# Shaping a nanobody against a Cro/CI family regulator

The starting design is a nanobody that sits against a Cro/CI family transcriptional regulator from Betaproteobacteria, using all three CDR loops and part of its framework.

Starting design: QVKLQQSGGGLVQPGGSLRLSCAASESIANFNAVGWYRQAPGNQRELVATIFNREYIFYADSVKGRFTISRDNAKNTVYLQMNNLEPGDTAVYYCNLDKTGSIHSGLGYWGQGTQVTVSS

Target: MVRSHLVELMRRHYLKATELARLANVNRSTVAALTRDRATRVDLSALERICTVLGCGLGDLLEIVPDEPRQNDNPPTARAT

Computed backbone of the complex, before any changes:
């Protein structure tokens, strides 16, 4: 899975999401999505602007991590064909 | 290890001005972020002003138009010019210099703090 480190980067600088959005000239919804585990699509130009402002690379903002194991009694099998 | 030395604080009347300085023991030209933070008693530390990536300047809403951050790379020094000071600006002010944009690298460097007191 892809994990965003934007929360950690903002916390490191005591920077609020609304403030980052203004500084990087990106939509507040884009910043909000990157601070949650639900971002599935992000504009590449928005990623570029955020990284440029923060002085980081894409690999500092986004990381490929192992998926969390999904543990339940009945795995979802009906849709996987 | 970067060492930071702060100066320029003190007691001032409302409407007055102070200039804070933060001198680094090494070059700051390539630091990812250089900035000023403050903490009043009983409060969390808060961001006041920061220069991100050498050129992107941020100010907290409470200080916009009154405070100006700057740096002098030849002197390895970061400044905060504080004008039209209010009692609500009373706090210990800290400079912070951060070499990297990575959360996996070491933390930034903090100055020792300087007291700013605004009272009539």
């Amino acid at each position: 899975m892809v994990r965003s480190h934007l929360v950690e980067l903002m916390r490191r600088h005591y920077l609020k999401a609304t403030e980052l959005a203004r500084l990087a000239n990106v939509n507040r919804s884009t910043v909000a999505a990157l601070t949650r585990d639900r971002a599935t699509r992000v504009d590449l130009s928005a990623l570029e602007r955020i990284c440029t402002v923060l002085g980081c690379g894409l690999g500092d903002l986004l990381e490929i991590v192992p998926d969390e194991p999904r543990q339940n009694d009945n795995p979802p099998t009906a849709r996987a064909t | 290890q970067v060492k930071l030395q702060q100066s320029g604080g003190g007691l001032v009347q409302p409407g007055g001005s102070l200039r804070l300085s933060c001198a680094a023991s090494e070059s700051i030209a390539n630091f990812n972020a250089v900035g000023w933070y403050r903490q009043a008693p009983g409060n969390q530390r808060e961001l006041v002003a920061t220069i991100f990536n050498r050129e992107y300047i941020f100010y907290a809403d409470s200080v916009k138009g009154r405070f100006t951050i700057s740096r002098d790379n030849a002197k390895n020094t970061v400044y905060l010019q504080m004008n039209n000071l209010e009692p609500g600006d009373t706090a210990v002010y800290y400079c912070n210099l951060d070499k990297t944009g990575s959360i996996h690298s070491g933390l930034g460097y903090w100055g020792q703090g300087t007291q700013v007191t605004v009272s009539s």

All structures and outcomes here come from computer prediction rather than measurement. Numbering is sequential along each chain, not by antibody convention.

The binder's framework surrounds target Tyr14, while its CDR2 aromatics cover target Leu15, Leu23 and Val53. CDR3 reaches target Leu9 and makes polar contacts with target Arg12. Each variant is compared with its parent, the best design so far.

## 1. D98L/I103T

What happens when binder Asp98, salt-bridged to target Arg12, becomes leucine, and binder Ile103, against target His5, Glu8 and Leu9, becomes threonine?

Predicted binding is reduced, and the variant cannot be placed reliably. Losing either a charge pair or nonpolar surface could be responsible.

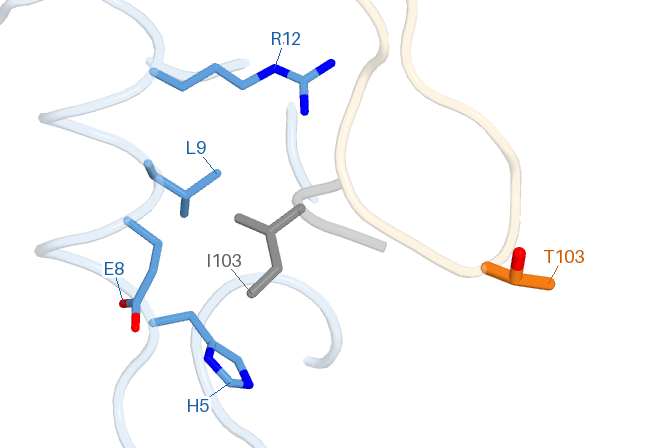
I103T near target His5, Glu8, Leu9 and Arg12, with the old side chain gray, the new one orange and target residues blue. Dashes in these pictures mark polar contacts in a single prediction; the text goes by what most predictions agree on, which may be fewer bonds.

## 2. F58H/I103L

What if binder Phe58, lying on target Leu15, Glu19 and Leu23, becomes histidine while binder Ile103 becomes leucine?

The modelled interaction gets weaker, with no dependable binding geometry. Histidine is more polar and leucine branches differently, so either might disturb the fit.

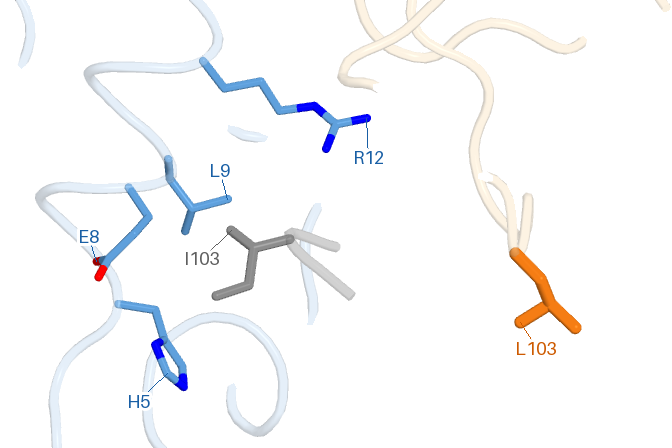
I103L overlaid on the parent's pose, near target His5, Glu8 and Leu9.

## 3. F58W/I103V

How do a larger ring and a shorter branched side chain fare at those same binder positions?

This variant scores below the parent, and its placement is uncertain. Tryptophan may crowd its patch, or valine may fall short of target Leu9.

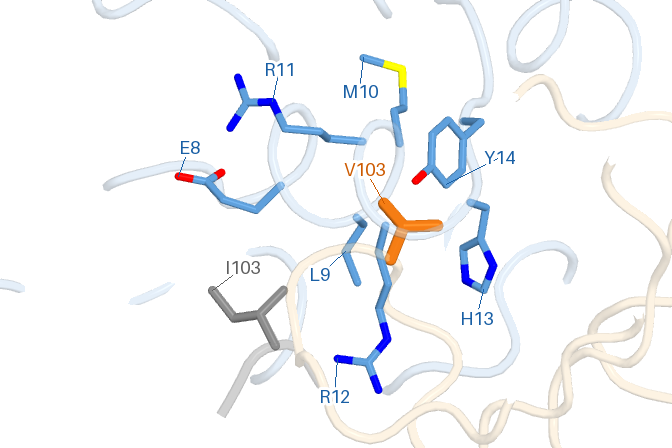
I103V overlaid on the parent's pose, beside target Glu8 through Tyr14.

## 4. Y56V/F58Q/G108S

Binder Tyr56 rests on target Thr52 and Val53, and binder Gly108 grazes target Arg12. What follows from substituting both, along with binder Phe58?

The combination is expected to reduce affinity. No clear arrangement emerges, perhaps because removing two rings strips too much nonpolar surface from CDR2.

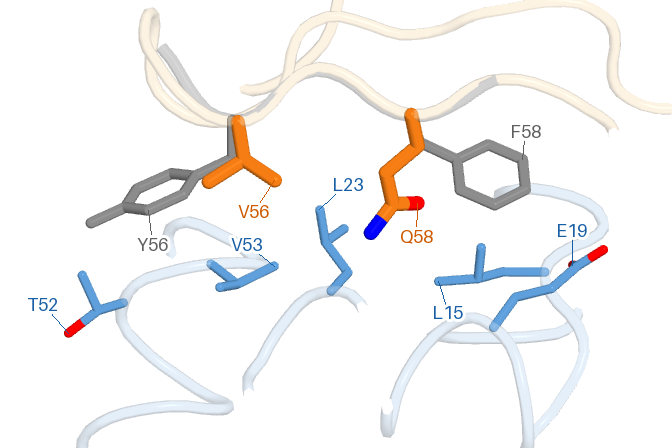
Y56V/F58Q overlaid on the parent's pose, near target Leu15, Leu23 and Val53.

## 5. D98S/I103L/H104E

Binder His104 brushes target His5 and Glu63. What if it becomes glutamate while binder Asp98 and Ile103 also change?

Predicted binding falls, leaving the contacts unresolved. Serine gives up the salt bridge to target Arg12, and glutamate might repel target Glu63.

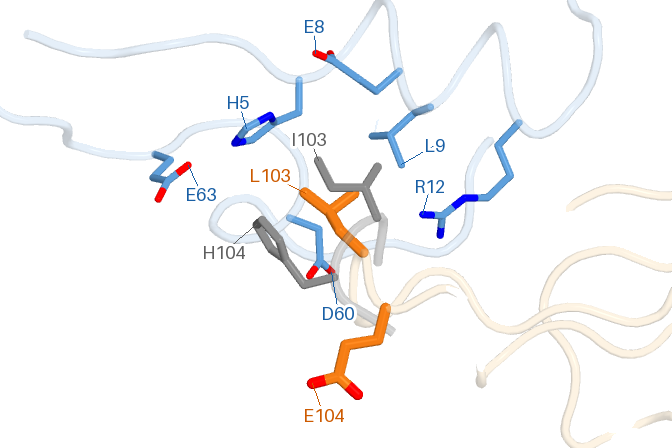
I103L/H104E near target His5, Leu9, Asp60 and Glu63.

## 6. F52Y/N53D

Binder Phe52 meets target His13, Leu15 and Leu23, while binder Asn53 hydrogen-bonds to the backbone of target Thr52. What do an added hydroxyl and a negative charge do?

The modelled interaction weakens, and the orientation becomes doubtful. The hydroxyl may suit nonpolar surroundings poorly, and aspartate lacks asparagine's side-chain hydrogen-bond donor.

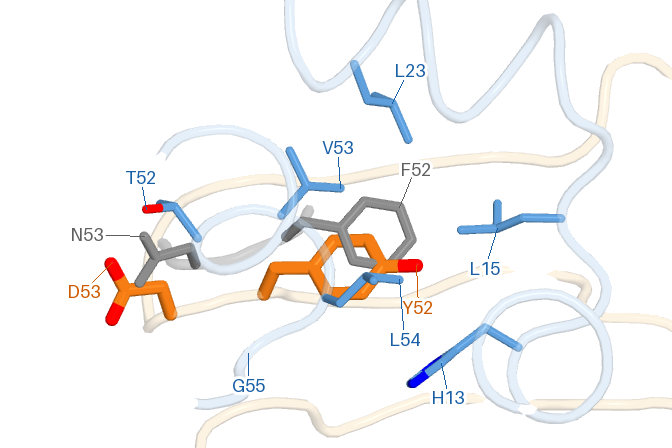
F52Y/N53D near target His13, Leu15, Leu23 and Thr52.

## 7. N32Y/Y56V

Binder Asn32 hydrogen-bonds to the backbone of target Leu54 and touches target Gly55. What if it gains a ring while binder Tyr56 loses one?

The pair scores below the parent, without a trustworthy placement. Crowding near the target backbone and lost cover over target Val53 are both plausible causes.

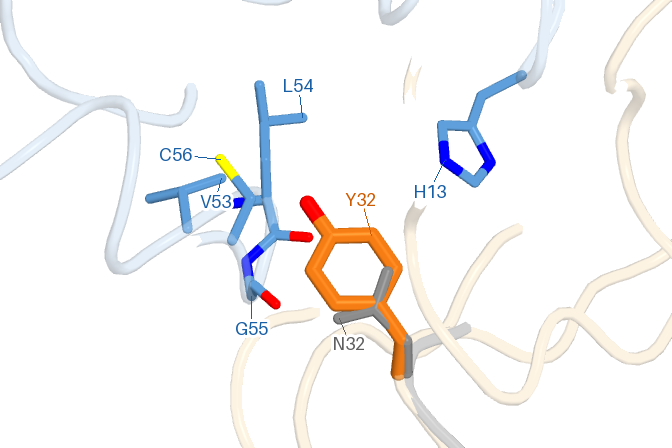
N32Y overlaid on the parent's pose, near target His13, Leu54 and Gly55.

## 8. N32L/L107E

What happens when binder Asn32 becomes leucine and binder Leu107, at the edge of target Arg12, becomes glutamate?

Expected affinity drops. The geometry is too uncertain to show any new charge pair, and leucine's inability to form side-chain hydrogen bonds may matter.

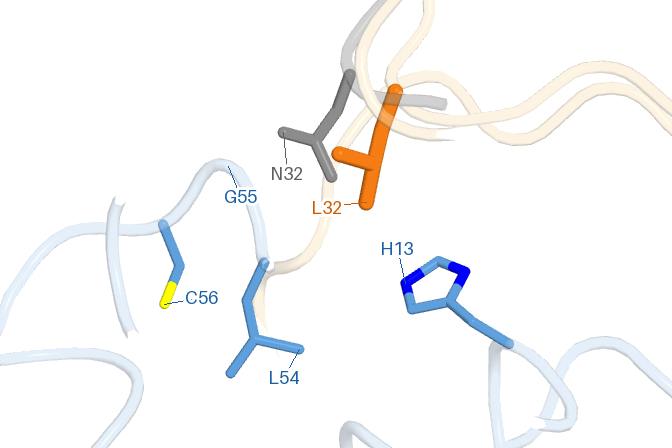
N32L near target His13, Leu54 and Gly55.

## 9. T100S/G101P

Binder Thr100 lightly touches target Arg12, and binder Gly101 skims a patch including target Leu9, Gly55 and Asp60. How do serine and proline fare here?

Predicted binding is improved, and this variant replaces the starting design as parent. Binder Ser100 now lies against target Arg12 and hydrogen-bonds to it through the binder backbone. Proline makes only glancing contact, so it may help by stiffening CDR3, although neither substitution is tested alone.

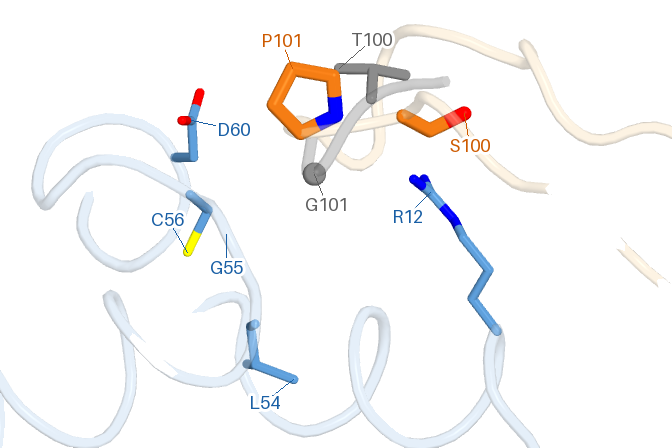
T100S/G101P near target Arg12, Gly55 and Asp60.

## 10. Y56N/D98Y

In this parent, binder Tyr56 covers target Leu23, Thr52 and Val53, and binder Asp98 touches target His13. What if the first shrinks and the second grows?

The modelled interaction gets much weaker, with no reliable geometry. Asparagine probably covers the nonpolar patch poorly, and tyrosine may be too bulky beside target His13.

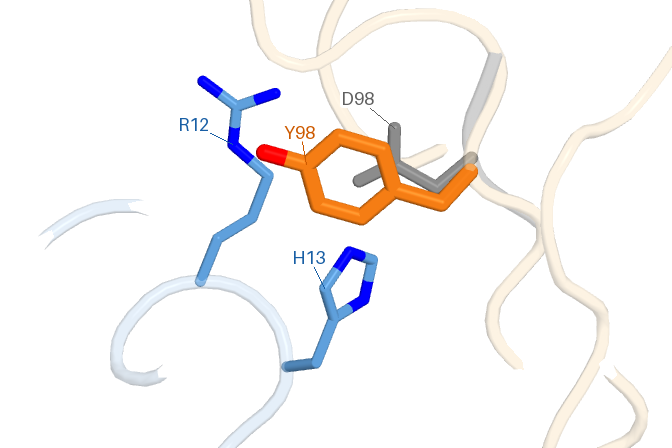
D98Y overlaid on the parent's pose, near target Arg12 and His13.

## 11. Y56L/Y59Q

What does leucine do in place of binder Tyr56, when binder Tyr59, which lacks a consistent target contact, also becomes glutamine?

Predicted binding is reduced. Of the ring's partners, leucine keeps only target Val53, and binder Asn53 loses contact with target Gly55. Binder Asp98 regains its salt bridge to target Arg12, apparently not enough to compensate.

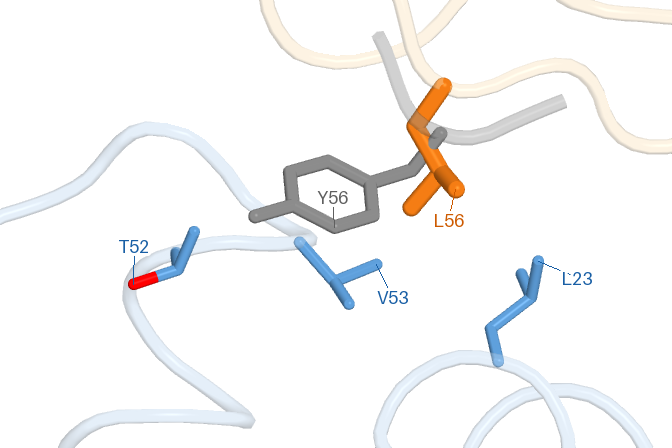
Y56L near target Leu23, Thr52 and Val53.

## 12. Y56F/F58A

What if binder Tyr56 sheds its hydroxyl, and binder Phe58, now against target Glu19 and Leu23, is trimmed to alanine?

The modelled interaction gets much stronger, and both substitutions are carried forward. Binder Phe56 keeps the tyrosine's partners, while alanine only skims the surface. Binder Leu47 reaches target Leu15 and binder Ser100 gains a hydrogen bond to target Arg12, though binder Asp61 loses its salt bridge to target Arg22.

Phenylalanine may better suit the largely nonpolar patch, and removing the neighboring ring may let the binder settle. Their contributions cannot be separated.

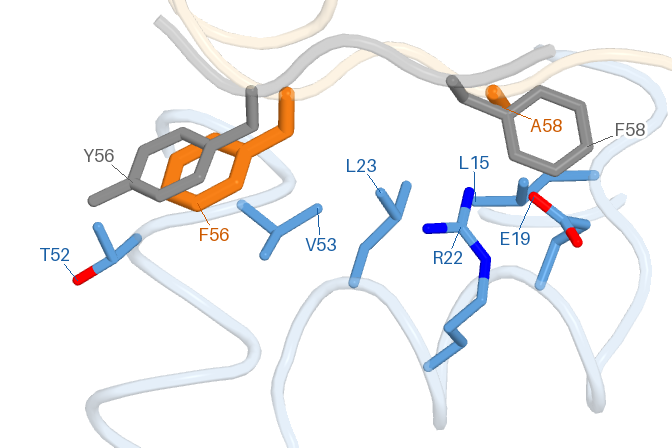
Y56F/F58A near target Leu15, Glu19, Leu23 and Val53.

## 13. F52I/I57V/P101V

Binder Phe52 contacts target His13, Leu15 and Val53, the backbone of binder Ile57 hydrogen-bonds to target Arg22, and binder Pro101 grazes target Cys56 and Asp60. What comes of substituting all three?

The variant scores below its parent. The bond to target Arg22 survives and binder Val101 meets target Cys56, but binder Ile52 trades target Val53 for Leu54. Binder Asn32 loses a hydrogen bond to the backbone of target Gly55, and some framework contacts disappear, suggesting a poorer overall fit.

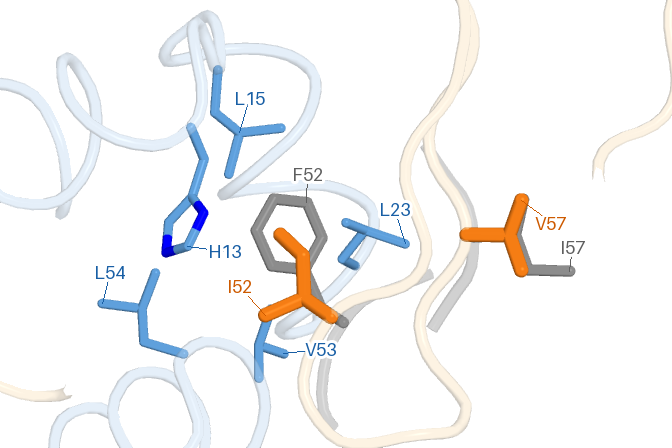
F52I/I57V near target His13, Leu15, Val53 and Leu54.

## 14. F56M/Y59F/S102F

Binder Phe56 covers the patch around target Val53, binder Tyr59 brushes target Glu19, and binder Ser102 contacts target Arg12 and Asp60. How do a methionine and two phenylalanines fare there?

Predicted binding falls sharply, and no convincing arrangement is found. Flexible methionine may replace a flat ring poorly, or binder Phe102 may crowd a polar site.

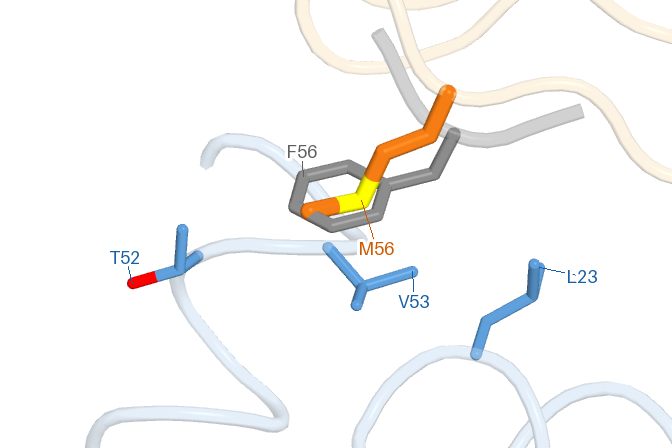
F56M overlaid on the parent's pose, near target Leu23, Thr52 and Val53.

## 15. A29S/S105Y/G106Y

Binder Ala29 and Gly106 make no lasting target contact, while the backbone of binder Ser105 hydrogen-bonds to target Arg12. What do a serine and two tyrosines change?

Together they are expected to enhance affinity, and this variant becomes the parent. Binder Tyr106 lies against target Arg12, whereas binder Tyr105 only grazes it and binder Ser29 remains uninvolved. Aromatic rings pair well with arginine's flat, charged group, which may outweigh the lost hydrogen bond.

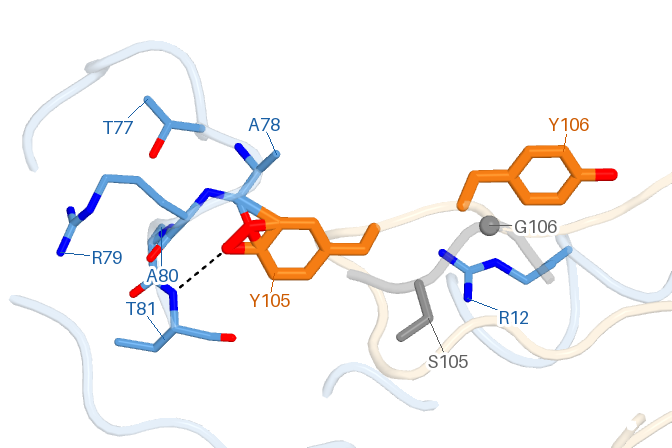
S105Y/G106Y with target Arg12 and Thr77 through Thr81.

## 16. I57F/D98N/S102D

Binder Ile57 and Ser102 use their backbones to bond with target Arg22 and Arg12 respectively, and binder Asp98 touches target His13. What results from adding a ring and relocating the negative charge?

The variant scores far below the parent. Those contacts persist, but binder Asp102 now sits near target Asp60, and binder His104 loses a hydrogen bond to target Glu63. Repulsion between the aspartates is a likely contributor.

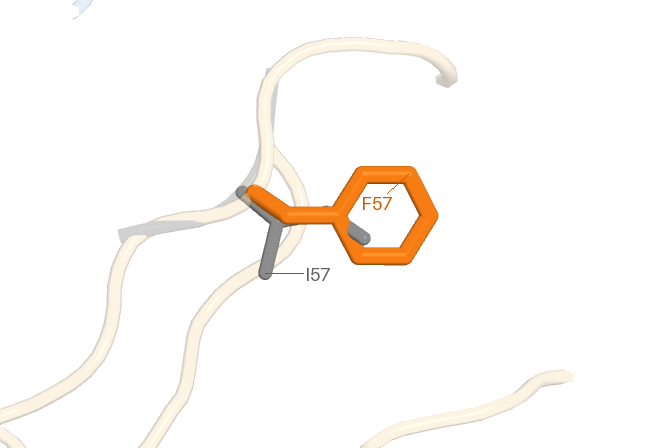
I57F, with no target residue close enough to be drawn.

## 17. F56R/Y106F

What if binder Phe56, on target Leu23, Thr52 and Val53, becomes arginine, while binder Tyr106, on target Arg12, becomes phenylalanine?

Predicted binding is greatly reduced. Binder Phe106 still meets target Arg12, but binder Arg56 misses target Leu23. A charge on this nonpolar patch seems the likelier cause, though the lost hydroxyl could also matter.

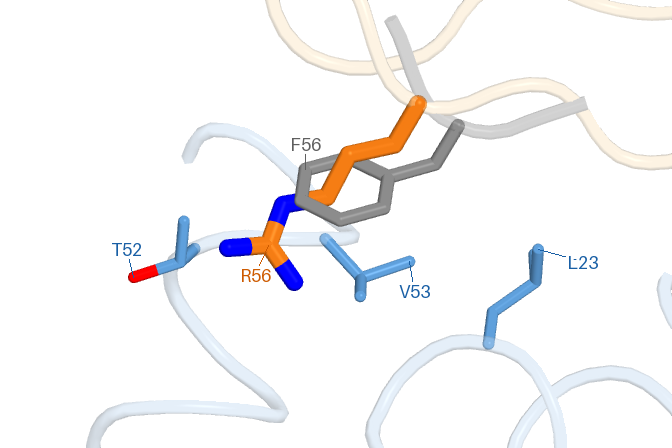
F56R near target Leu23, Thr52 and Val53.

## The resulting design

The best design is variant 15, which carries A29S/Y56F/F58A/T100S/G101P/S105Y/G106Y. It scores far above the start, and its interface is predicted with confidence.

Final design: QVKLQQSGGGLVQPGGSLRLSCAASESISNFNAVGWYRQAPGNQRELVATIFNREFIAYADSVKGRFTISRDNAKNTVYLQMNNLEPGDTAVYYCNLDKSPSIHYYLGYWGQGTQVTVSS

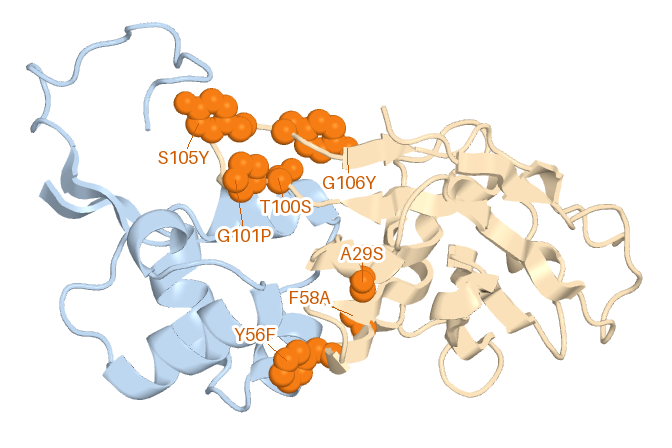
The whole final complex, with the target pale blue, the binder pale orange and side chains that differ from the start as orange spheres.

## What this target wants from a binder

Every variant combines substitutions, so preferences at single positions are inferences.

In CDR2, the predictions favor phenylalanine at binder positions 52 and 56, covering target His13, Leu15, Leu23 and Val53, with a small alanine at binder position 58. Binder Asn32 and Asn53 supply neutral amides that bond to the target backbone. Framework residues Tyr37, Arg45, Leu47 and Trp110 provide large side chains around target Tyr14.

In CDR3, the predictions favor surrounding target Arg12 with hydrogen bonds from binder Ser100 and the backbones of binder Ser102 and Ile103, plus a ring at binder position 106. Binder Pro101 may steady this loop, while binder Ile103 offers nonpolar surface to target Leu9.

The predictions argue against losing the ring at binder position 56, or putting bulk or negative charge at binder position 102, beside target Asp60. They also favor keeping binder Asn32, Phe52, Asp98 and Ile103, since every variant that replaces any of them scores below its parent.